The target is a PqqD family protein from Chloroflexota.

Target sequence: MTQNAMFSGLVIDERGNAVEVSQVGDRACYVVNDDGFHRHIDAEMVDRQVLRFMRGQVEGQRDLAVTSMLDMLGQDDIFTKAAIESSIDNMEDAVGNPIPQDALQWLGMLGFQIVINEQGEVQEINLPAGGIEEE

Starting binder sequence: QEEEEEEEAEEEEEEESFSADELRFYVLLLLAMLIIAIQLKKKAKNPENKEIKKKLKKLYRRVRARLYRIFRFLIRIFNNQ

The predicted pose of the binder on its target:
């Protein structure tokens, strides 16, 4: 059974330093530097917090998200819709499965970042602001 | 077919500028779609379930294509002044 970190390369600490992923047994861990001490934080702990945030964001726009996914699939059948909705309801169940590396690279280039502290608590989830704030 | 022409029209619409809030929402939506695709792949453990695998590959490809177009839009802003 493979236990992967979902957001490898997108996690930073509160000082802005990249957080590396290390394998400890069958589990992936985010490695945070705490004044020279390397803390190994279970990736599942961090990734679950991020998925919970994502589910909350999707819930605020649920109908739009479901409709957009059906449109992207070119499918509008009741079974596909039910599968999408079940996946939203159980989004945290994706923990341990890797996101494709090319998608992670694109998200990072667009500015997606996850800030954690040395205890593994997510402090910020930075999202792209590709527009210019000035009018 | 008509579906392909609509996809091209949608890609041409991405040439318009995005507000910060619109871009943030698109990235969240695309990330959510990737996560949902992972969950559907996990539920489709049967190796003979080829239609589900094809749908997931199609979803992933479309999500990735839209992320790529957003990225190209940002590069054009930096290069074209």
């Amino acid at each position: 059974m493979t236990q992967n970190a979902m957001f490898s390369g997108l996690v930073i600490d509160e000082r802005g330093n990249a957080v590396e992923v290390s394998q400890v047994g069958d589990r992936a861990c985010y490695v945070v530097n705490d004044d020279g001490f390397h803390r190994h934080i279970d990736a599942e702990m961090v990734d679950r917090q991020v998925l919970r945030f994502m589910r909350g964001q999707v819930e605020g726009q649920r109908d739009l998200a479901v409709t957009s996914m059906l449109d992207m699939l070119g499918q509008d059948d009741i079974f596909t819709k039910a599968a999408i909705e079940s996946s939203i309801d159980n989004m945290e169940d994706a923990v341990g499965n890797p996101i494709p590396q090319d998608a992670l690279q694109w998200l990072g280039m667009l500015g997606f970042q996850i800030v954690i502290n040395e205890q593994g608590e997510v402090q910020e989830i930075n999202l792209p602001a590709g527009g210019i704030e000035e009018e | 077919q008509e579906e392909e022409e609509e996809e091209e029209a949608e890609e041409e619409e991405e040439e318009e500028s995005f507000s910060a809030d619109e871009l943030r929402f698109y990235v969240l939506l695309l990330l959510a779609m990737l996560i949902i695709a992972i969950q559907l792949k996990k539920k489709a453990k049967n190796p003979e379930n080829k239609e589900i695998k094809k749908k997931l590959k199609k979803l992933y490809r479309r999500v990735r294509a839209r992320l790529y177009r957003i990225f190209r839009f940002l590069i054009r802003i930096f290069n074209n002044q």

All structures and outcomes here are computational, so each verdict rests on a prediction rather than an assay.

## Mutant 1

Modelling of the binder mutations L31R and L59F places them below the running best, which is the starting design. They put a charge in helix 2 and an aromatic ring in helix 3. Neither design docks reliably, so contacts cannot explain the decline.

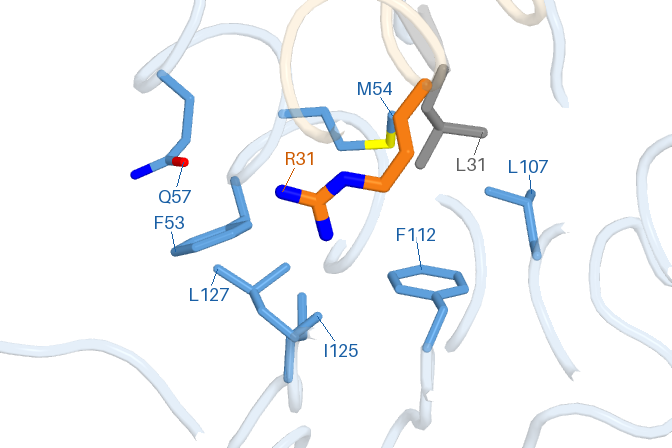
L31R near target M54, L107 and F112, with the old side chain gray, the new one orange and target residues blue. In every panel, a dashed line is a polar contact in that particular model; the text goes by what most predictions agree on, which may be fewer bonds.

## Mutant 2

Predicted summary for F25Y, I35R and F71M: a setback. Helix 2 gains a hydroxyl and a charge, and helix 3 loses a ring. The binder's placement remains uncertain, leaving the cause unknown, and the starting design is kept.

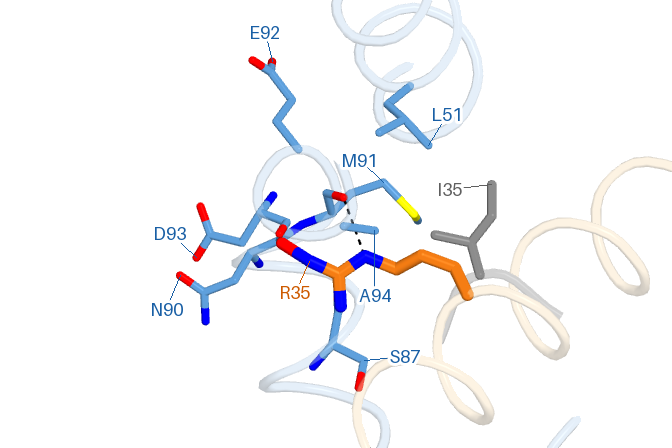
I35R near target L51, S87 and M91.

## Mutant 3

Looking at L29V, K43P and L67F, the predicted binding verdict is unfavorable. Proline could disturb helix 2, but there is no dependable model of the complex against which to check this. The starting design stays.

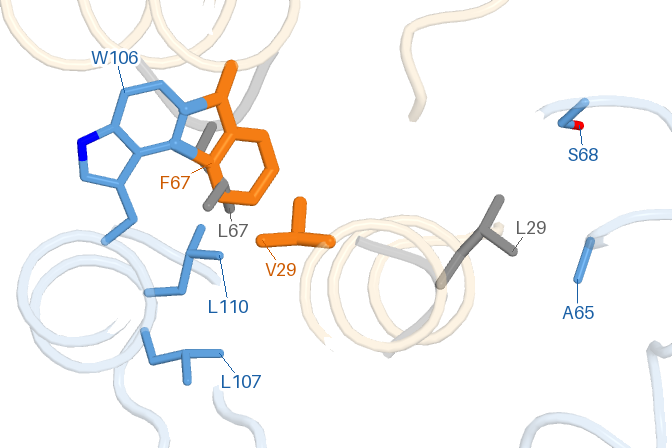
L67F and L29V near target A65, S68, W106 and L110.

## Mutant 4

Modelling of E14R, I35V and L40V places them far above the running best. The binder now docks in a defined position, with V35 of helix 2 against target L51, while R14 in helix 1 and V40 in helix 2 make no consistent contact. The shorter valine may fit this nonpolar site better, although its effect is not isolated. All three mutations are carried forward.

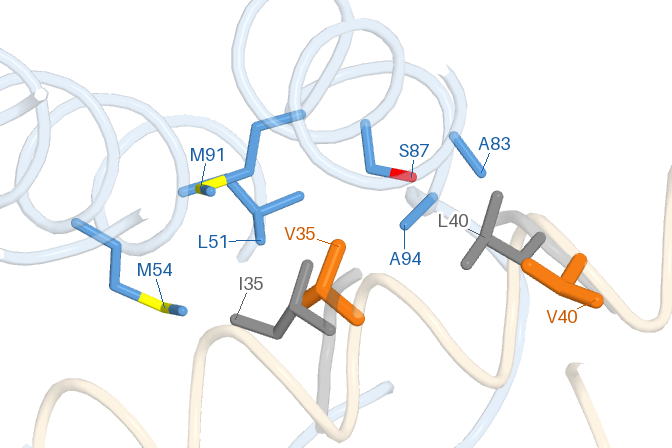
I35V and L40V near target L51, M54, S87 and M91.

## Mutant 5

Predicted summary for A32T and K55R: an improvement. In helix 2, A32 only grazes target M54, V58 and M69, whereas T32 rests firmly against M69. Position 55 in helix 3 lies on target F79 as either lysine or arginine. Threonine's modest extra bulk may help, though binder I36 loses target M69 and binder R66 loses a hydrogen bond to the backbone of target L73. This mutant becomes the running best.

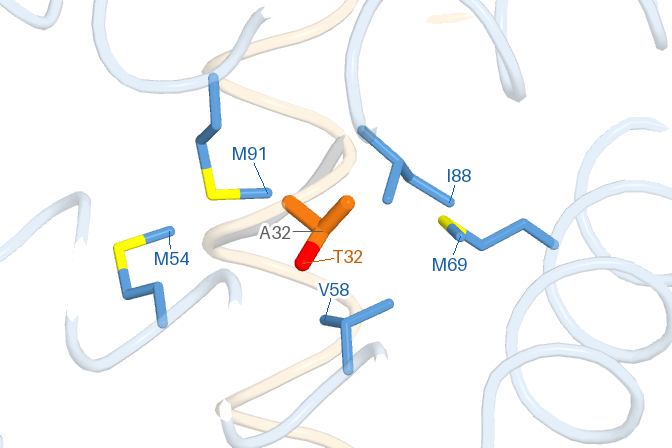
A32T near target M54, V58 and M69.

## Mutant 6

Looking at Q39E, K43M and F71M, the predicted binding verdict is unfavorable. Binder Q39 touches target S87 and hydrogen-bonds to the N90 backbone. E39 bonds to the A94 backbone instead and brings its negative charge beside target D93. M43, like the lysine before it, only brushes the target. In helix 3, F71 covers target W106, L107 and L110, while M71 meets A103 and W106. Charge repulsion or the lost ring could be responsible, and the mutations are dropped.

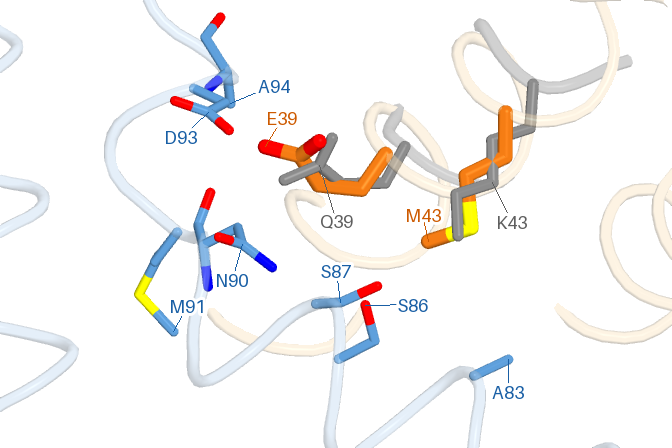
Q39E and K43M near target S86, S87, D93 and A94.

## Mutant 7

Modelling of A20F and Q39Y places them below the running best. At the start of helix 2, F20 adds target A129 to the G130 contact that alanine makes. Y39 lies along target S86, S87 and N90, trading the N90 backbone hydrogen bond for a bond to S86. The broader contacts do not explain the decline, and neither mutation is kept.

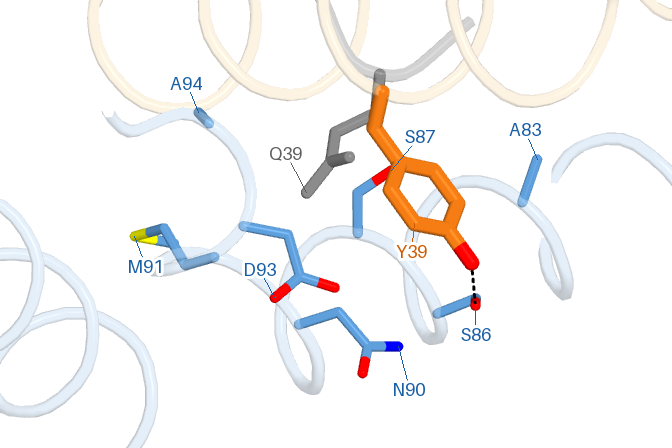
Q39Y near target S86, S87 and N90.

## Mutant 8

Predicted summary for V27L, Q39L and Y68G: an improvement. Binder L39 gives up glutamine's hydrogen bond and sits against target S87, D93 and A94. It reaches the same residues as glutamate did, but without a charge, which may suit the acidic D93. Binder L27 keeps valine's contact with target P128 but not L127, and G68 grazes target W106 where tyrosine made no lasting contact.

Elsewhere, binder R24 gains a hydrogen bond to the target L127 backbone, and binder T32 and I38 reach target V58 and I99, respectively. Binder L59 and R66 lose target T80 and M72. The credit cannot be divided, and all three mutations enter the running best.

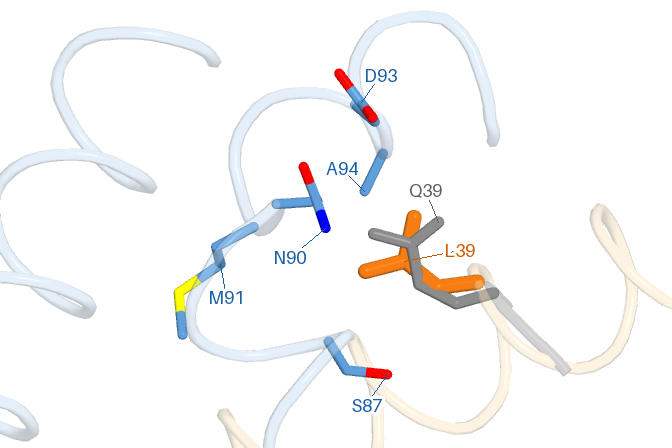
Q39L near target S87, N90, D93 and A94.

## Mutant 9

Looking at T32L, V35A and I52W, the predicted binding verdict is strongly unfavorable. Binder L32 keeps target M69 but leaves V58 for A65, I84 and I88. A35 keeps target M91 and adds S87, but loses valine's contact with L51. In helix 3, W52 lies on target F79 and A83, where isoleucine only skims F79. Binder R24, F25 and Y26 also lose interactions, suggesting that the altered side-chain sizes reseat helix 2. The running best is unchanged.

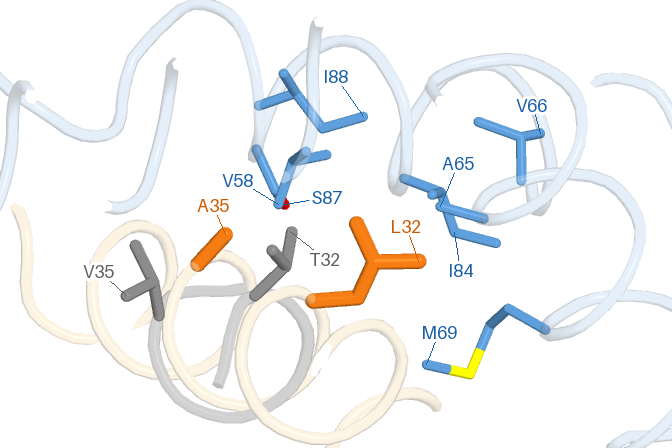
T32L and V35A near target V58, A65, M69, I84 and S87.

## Mutant 10

Modelling of L23Y and F78K places them far below the running best. In helix 2, Y23 retains leucine's contacts with target P128 and A129, and also touches L110 and hydrogen-bonds to its backbone. Near the end of helix 3, F78 rests on that same L110, whereas K78 has no stable partner. Replacing a ring with a charge beside this leucine is a plausible cost, though tyrosine may contribute. Both are discarded.

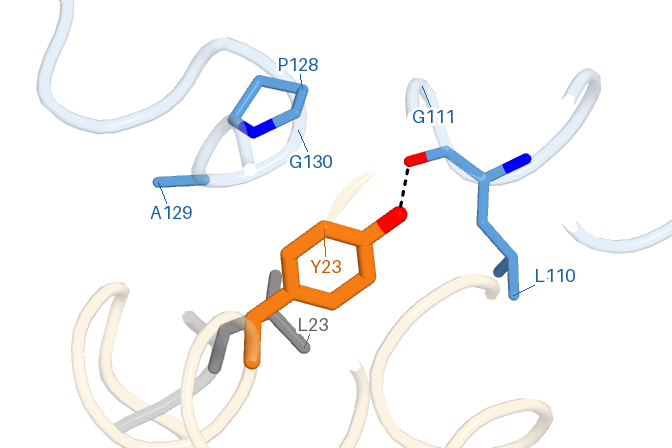
L23Y near target L110, P128 and A129.

## Mutant 11

Predicted summary for L23Y and F71L: a large setback. Binder Y23 again bonds to the target L110 backbone, but now loses P128 and A129. Binder L71 holds only L110 from phenylalanine's patch of target W106, L107 and L110. A new salt bridge between binder R55 and target D77 evidently does not compensate. Either mutation could weaken the nonpolar fit, and neither is retained.

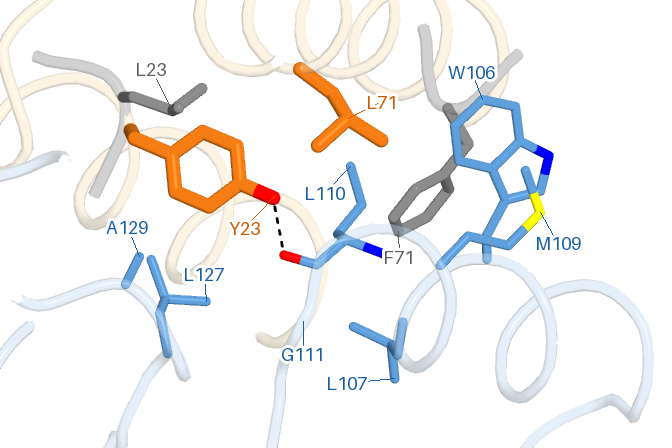
L23Y and F71L near target W106, L107, L110 and A129.

## Mutant 12

Looking at L31A and F78K, the predicted binding verdict is strongly unfavorable. Binder L31 spans target M54, L107 and F112, while alanine reaches only M54. K78 again fails to replace phenylalanine on target L110. Both mutations remove hydrophobic surface from the interface, which may explain the drop, and the running best stands.

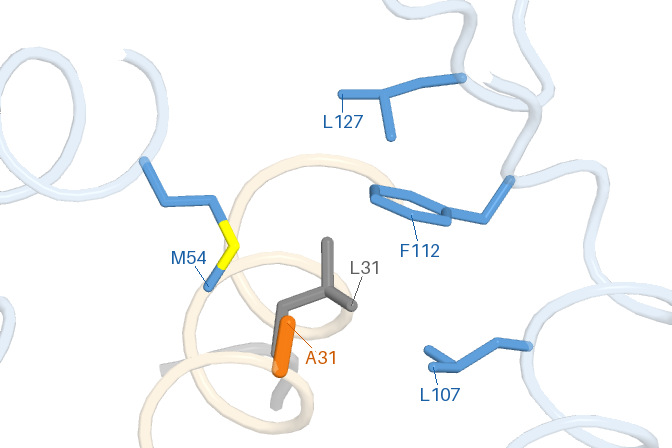
L31A near target M54, L107 and F112.

## Mutant 13

Modelling of E11L, F18I and L31A places them about level with the running best. Position 11 in helix 1 and position 18 in the following loop have no consistent target contact before or after. Binder A31 touches only target F112, yet the design holds up. Unless the other mutations mask a cost, this points to F78K as the main liability in mutant 12. Nothing is carried forward.

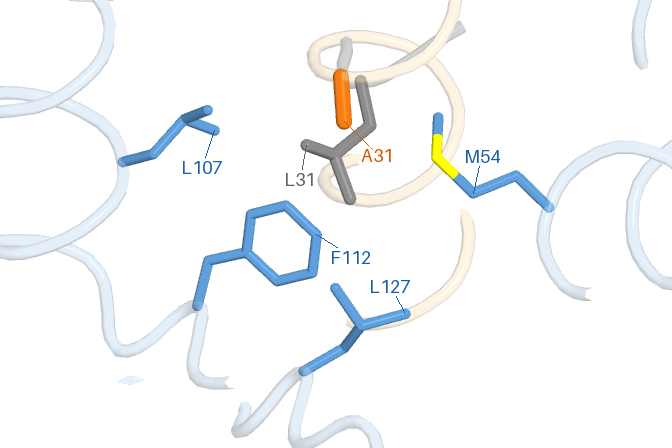
L31A near target M54, L107, F112 and L127.

## Mutant 14

Predicted summary for R24K, F25W and R72A: a neutral change. Binder K24 stays against target L127 without arginine's backbone hydrogen bond. W25 covers target Q61, L64 and A65 just as phenylalanine does, and A72 gives up only a faint contact with target W106. The hydrogen bond appears dispensable, and position 25 seems to have room for a larger ring. The running best is kept.

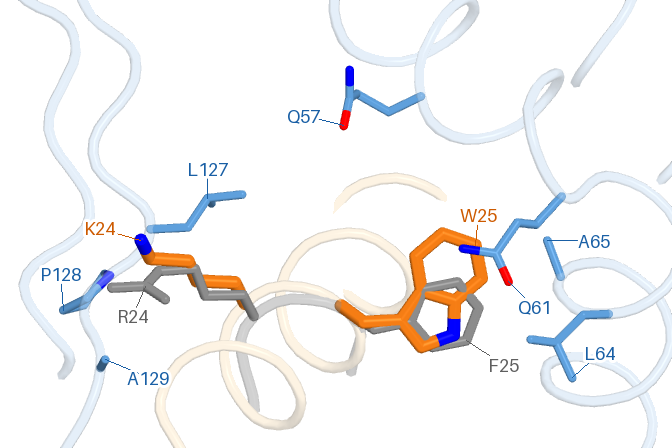
F25W and R24K near target Q61, L64, A65 and L127.

## Mutant 15

Looking at R24H and L29W, the predicted binding verdict is strongly unfavorable. H24, like lysine, touches target L127 without the hydrogen bond. Binder L29 fits against target A65, M69 and M72, but W29 exchanges M69 for S68, and the nearby binder F25 and Y26 lose contacts. Since the bond at position 24 seems expendable, crowding by tryptophan is the likelier cause. Both mutations are dropped.

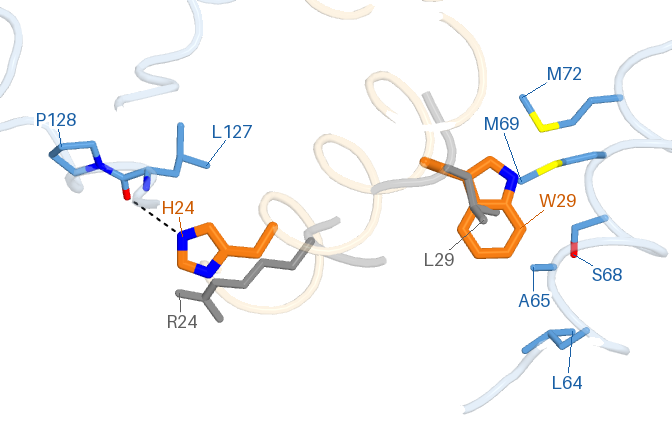
L29W and R24H near target A65, S68, M69, M72 and L127.

## Mutant 16

Modelling of M33L and V63F places them about level with the running best. In helix 2, L33 preserves methionine's contacts with target M69, M72 and L73. In helix 3, F63 meets target L73 as valine does. These sites appear to accept more than one hydrophobic shape, and the running best stays.

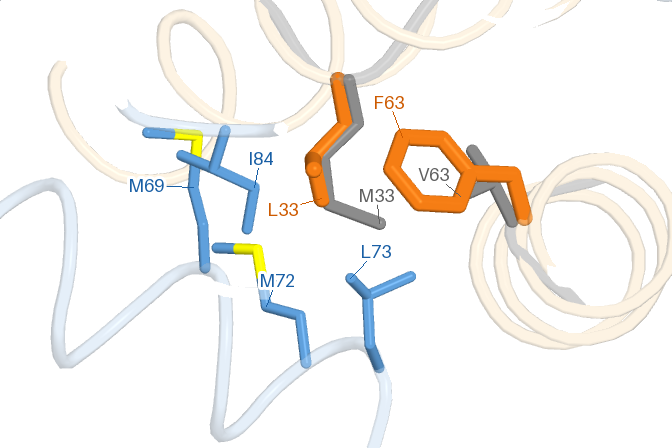
M33L and V63F near target M69, M72 and L73.

## Mutant 17

Predicted summary for D21E, L39Q and F78K: a large setback. Binder position 21 stays clear of the target with either acid. Q39 hydrogen-bonds to target S87 and the N90 backbone but gives up leucine's contacts with D93 and A94. K78 once more leaves target L110, and the binder settles into a different position. The new polar bonds apparently cannot offset the lost packing, and the mutations are not kept.

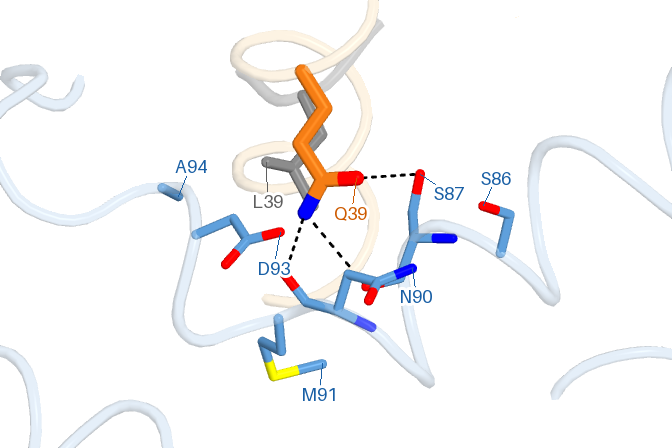
L39Q near target S87, N90, D93 and A94.

## Mutant 18

Looking at R24L, R64K and I70Q, the predicted binding verdict is neutral. Binder L24 keeps its contact with target L127 without a hydrogen bond. In helix 3, K64 loses arginine's contact with target P100 and its salt bridge to D102, and Q70 loses isoleucine's contact with target M72. These interactions seem to matter little, although binder L30 reaching M72 may compensate. The running best is unchanged.

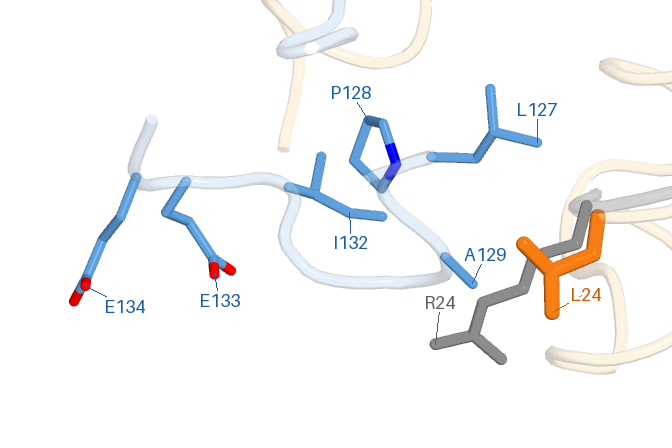
R24L near target L127, P128 and A129.

## Final design

The best design overall is mutant 8, which is predicted to bind far better than the start and has a confidently modelled interface. It carries E14R, V27L, A32T, I35V, Q39L, L40V, K55R and Y68G.

Final binder sequence: QEEEEEEEAEEEEREESFSADELRFYLLLLLTMLVIAILVKKKAKNPENKEIKKRLKKLYRRVRARLGRIFRFLIRIFNNQ

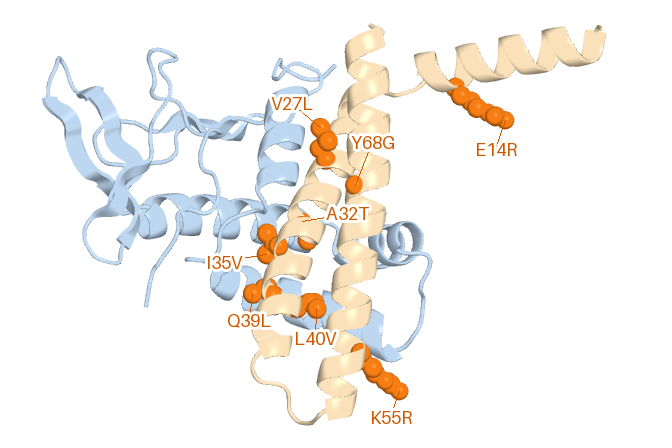
The final complex, with the target pale blue, the binder pale orange and the side chains that differ from the start as orange spheres.

## What the target favors

The predictions favor a largely hydrophobic face built from binder helices 2 and 3, although no mutation was tested alone. In helix 2 they favor leucine at 29 and leucine or methionine at 33, against target M69 and M72. Compact residues suit the next sites, with threonine at 32 against target V58 and M69 and valine at 35 against L51 and M91. Leucine is preferred at 23, beside target P128 and A129, and at 39, beside S87, D93 and A94. In helix 3, phenylalanines at 71 and 78 are favored over the target's nonpolar patch around L110.

The predictions allow more freedom elsewhere. Position 24 accepts lysine or leucine, 25 tryptophan, 31 alanine and 63 phenylalanine, and the salt bridge from 64 appears optional. They argue against lysine at 78, tyrosine at 23, tryptophan at 29, leucine at 32 combined with alanine at 35, polar residues at 39 and loss of the ring at 71. On this target, preserving a close nonpolar fit is predicted to matter more than adding hydrogen bonds.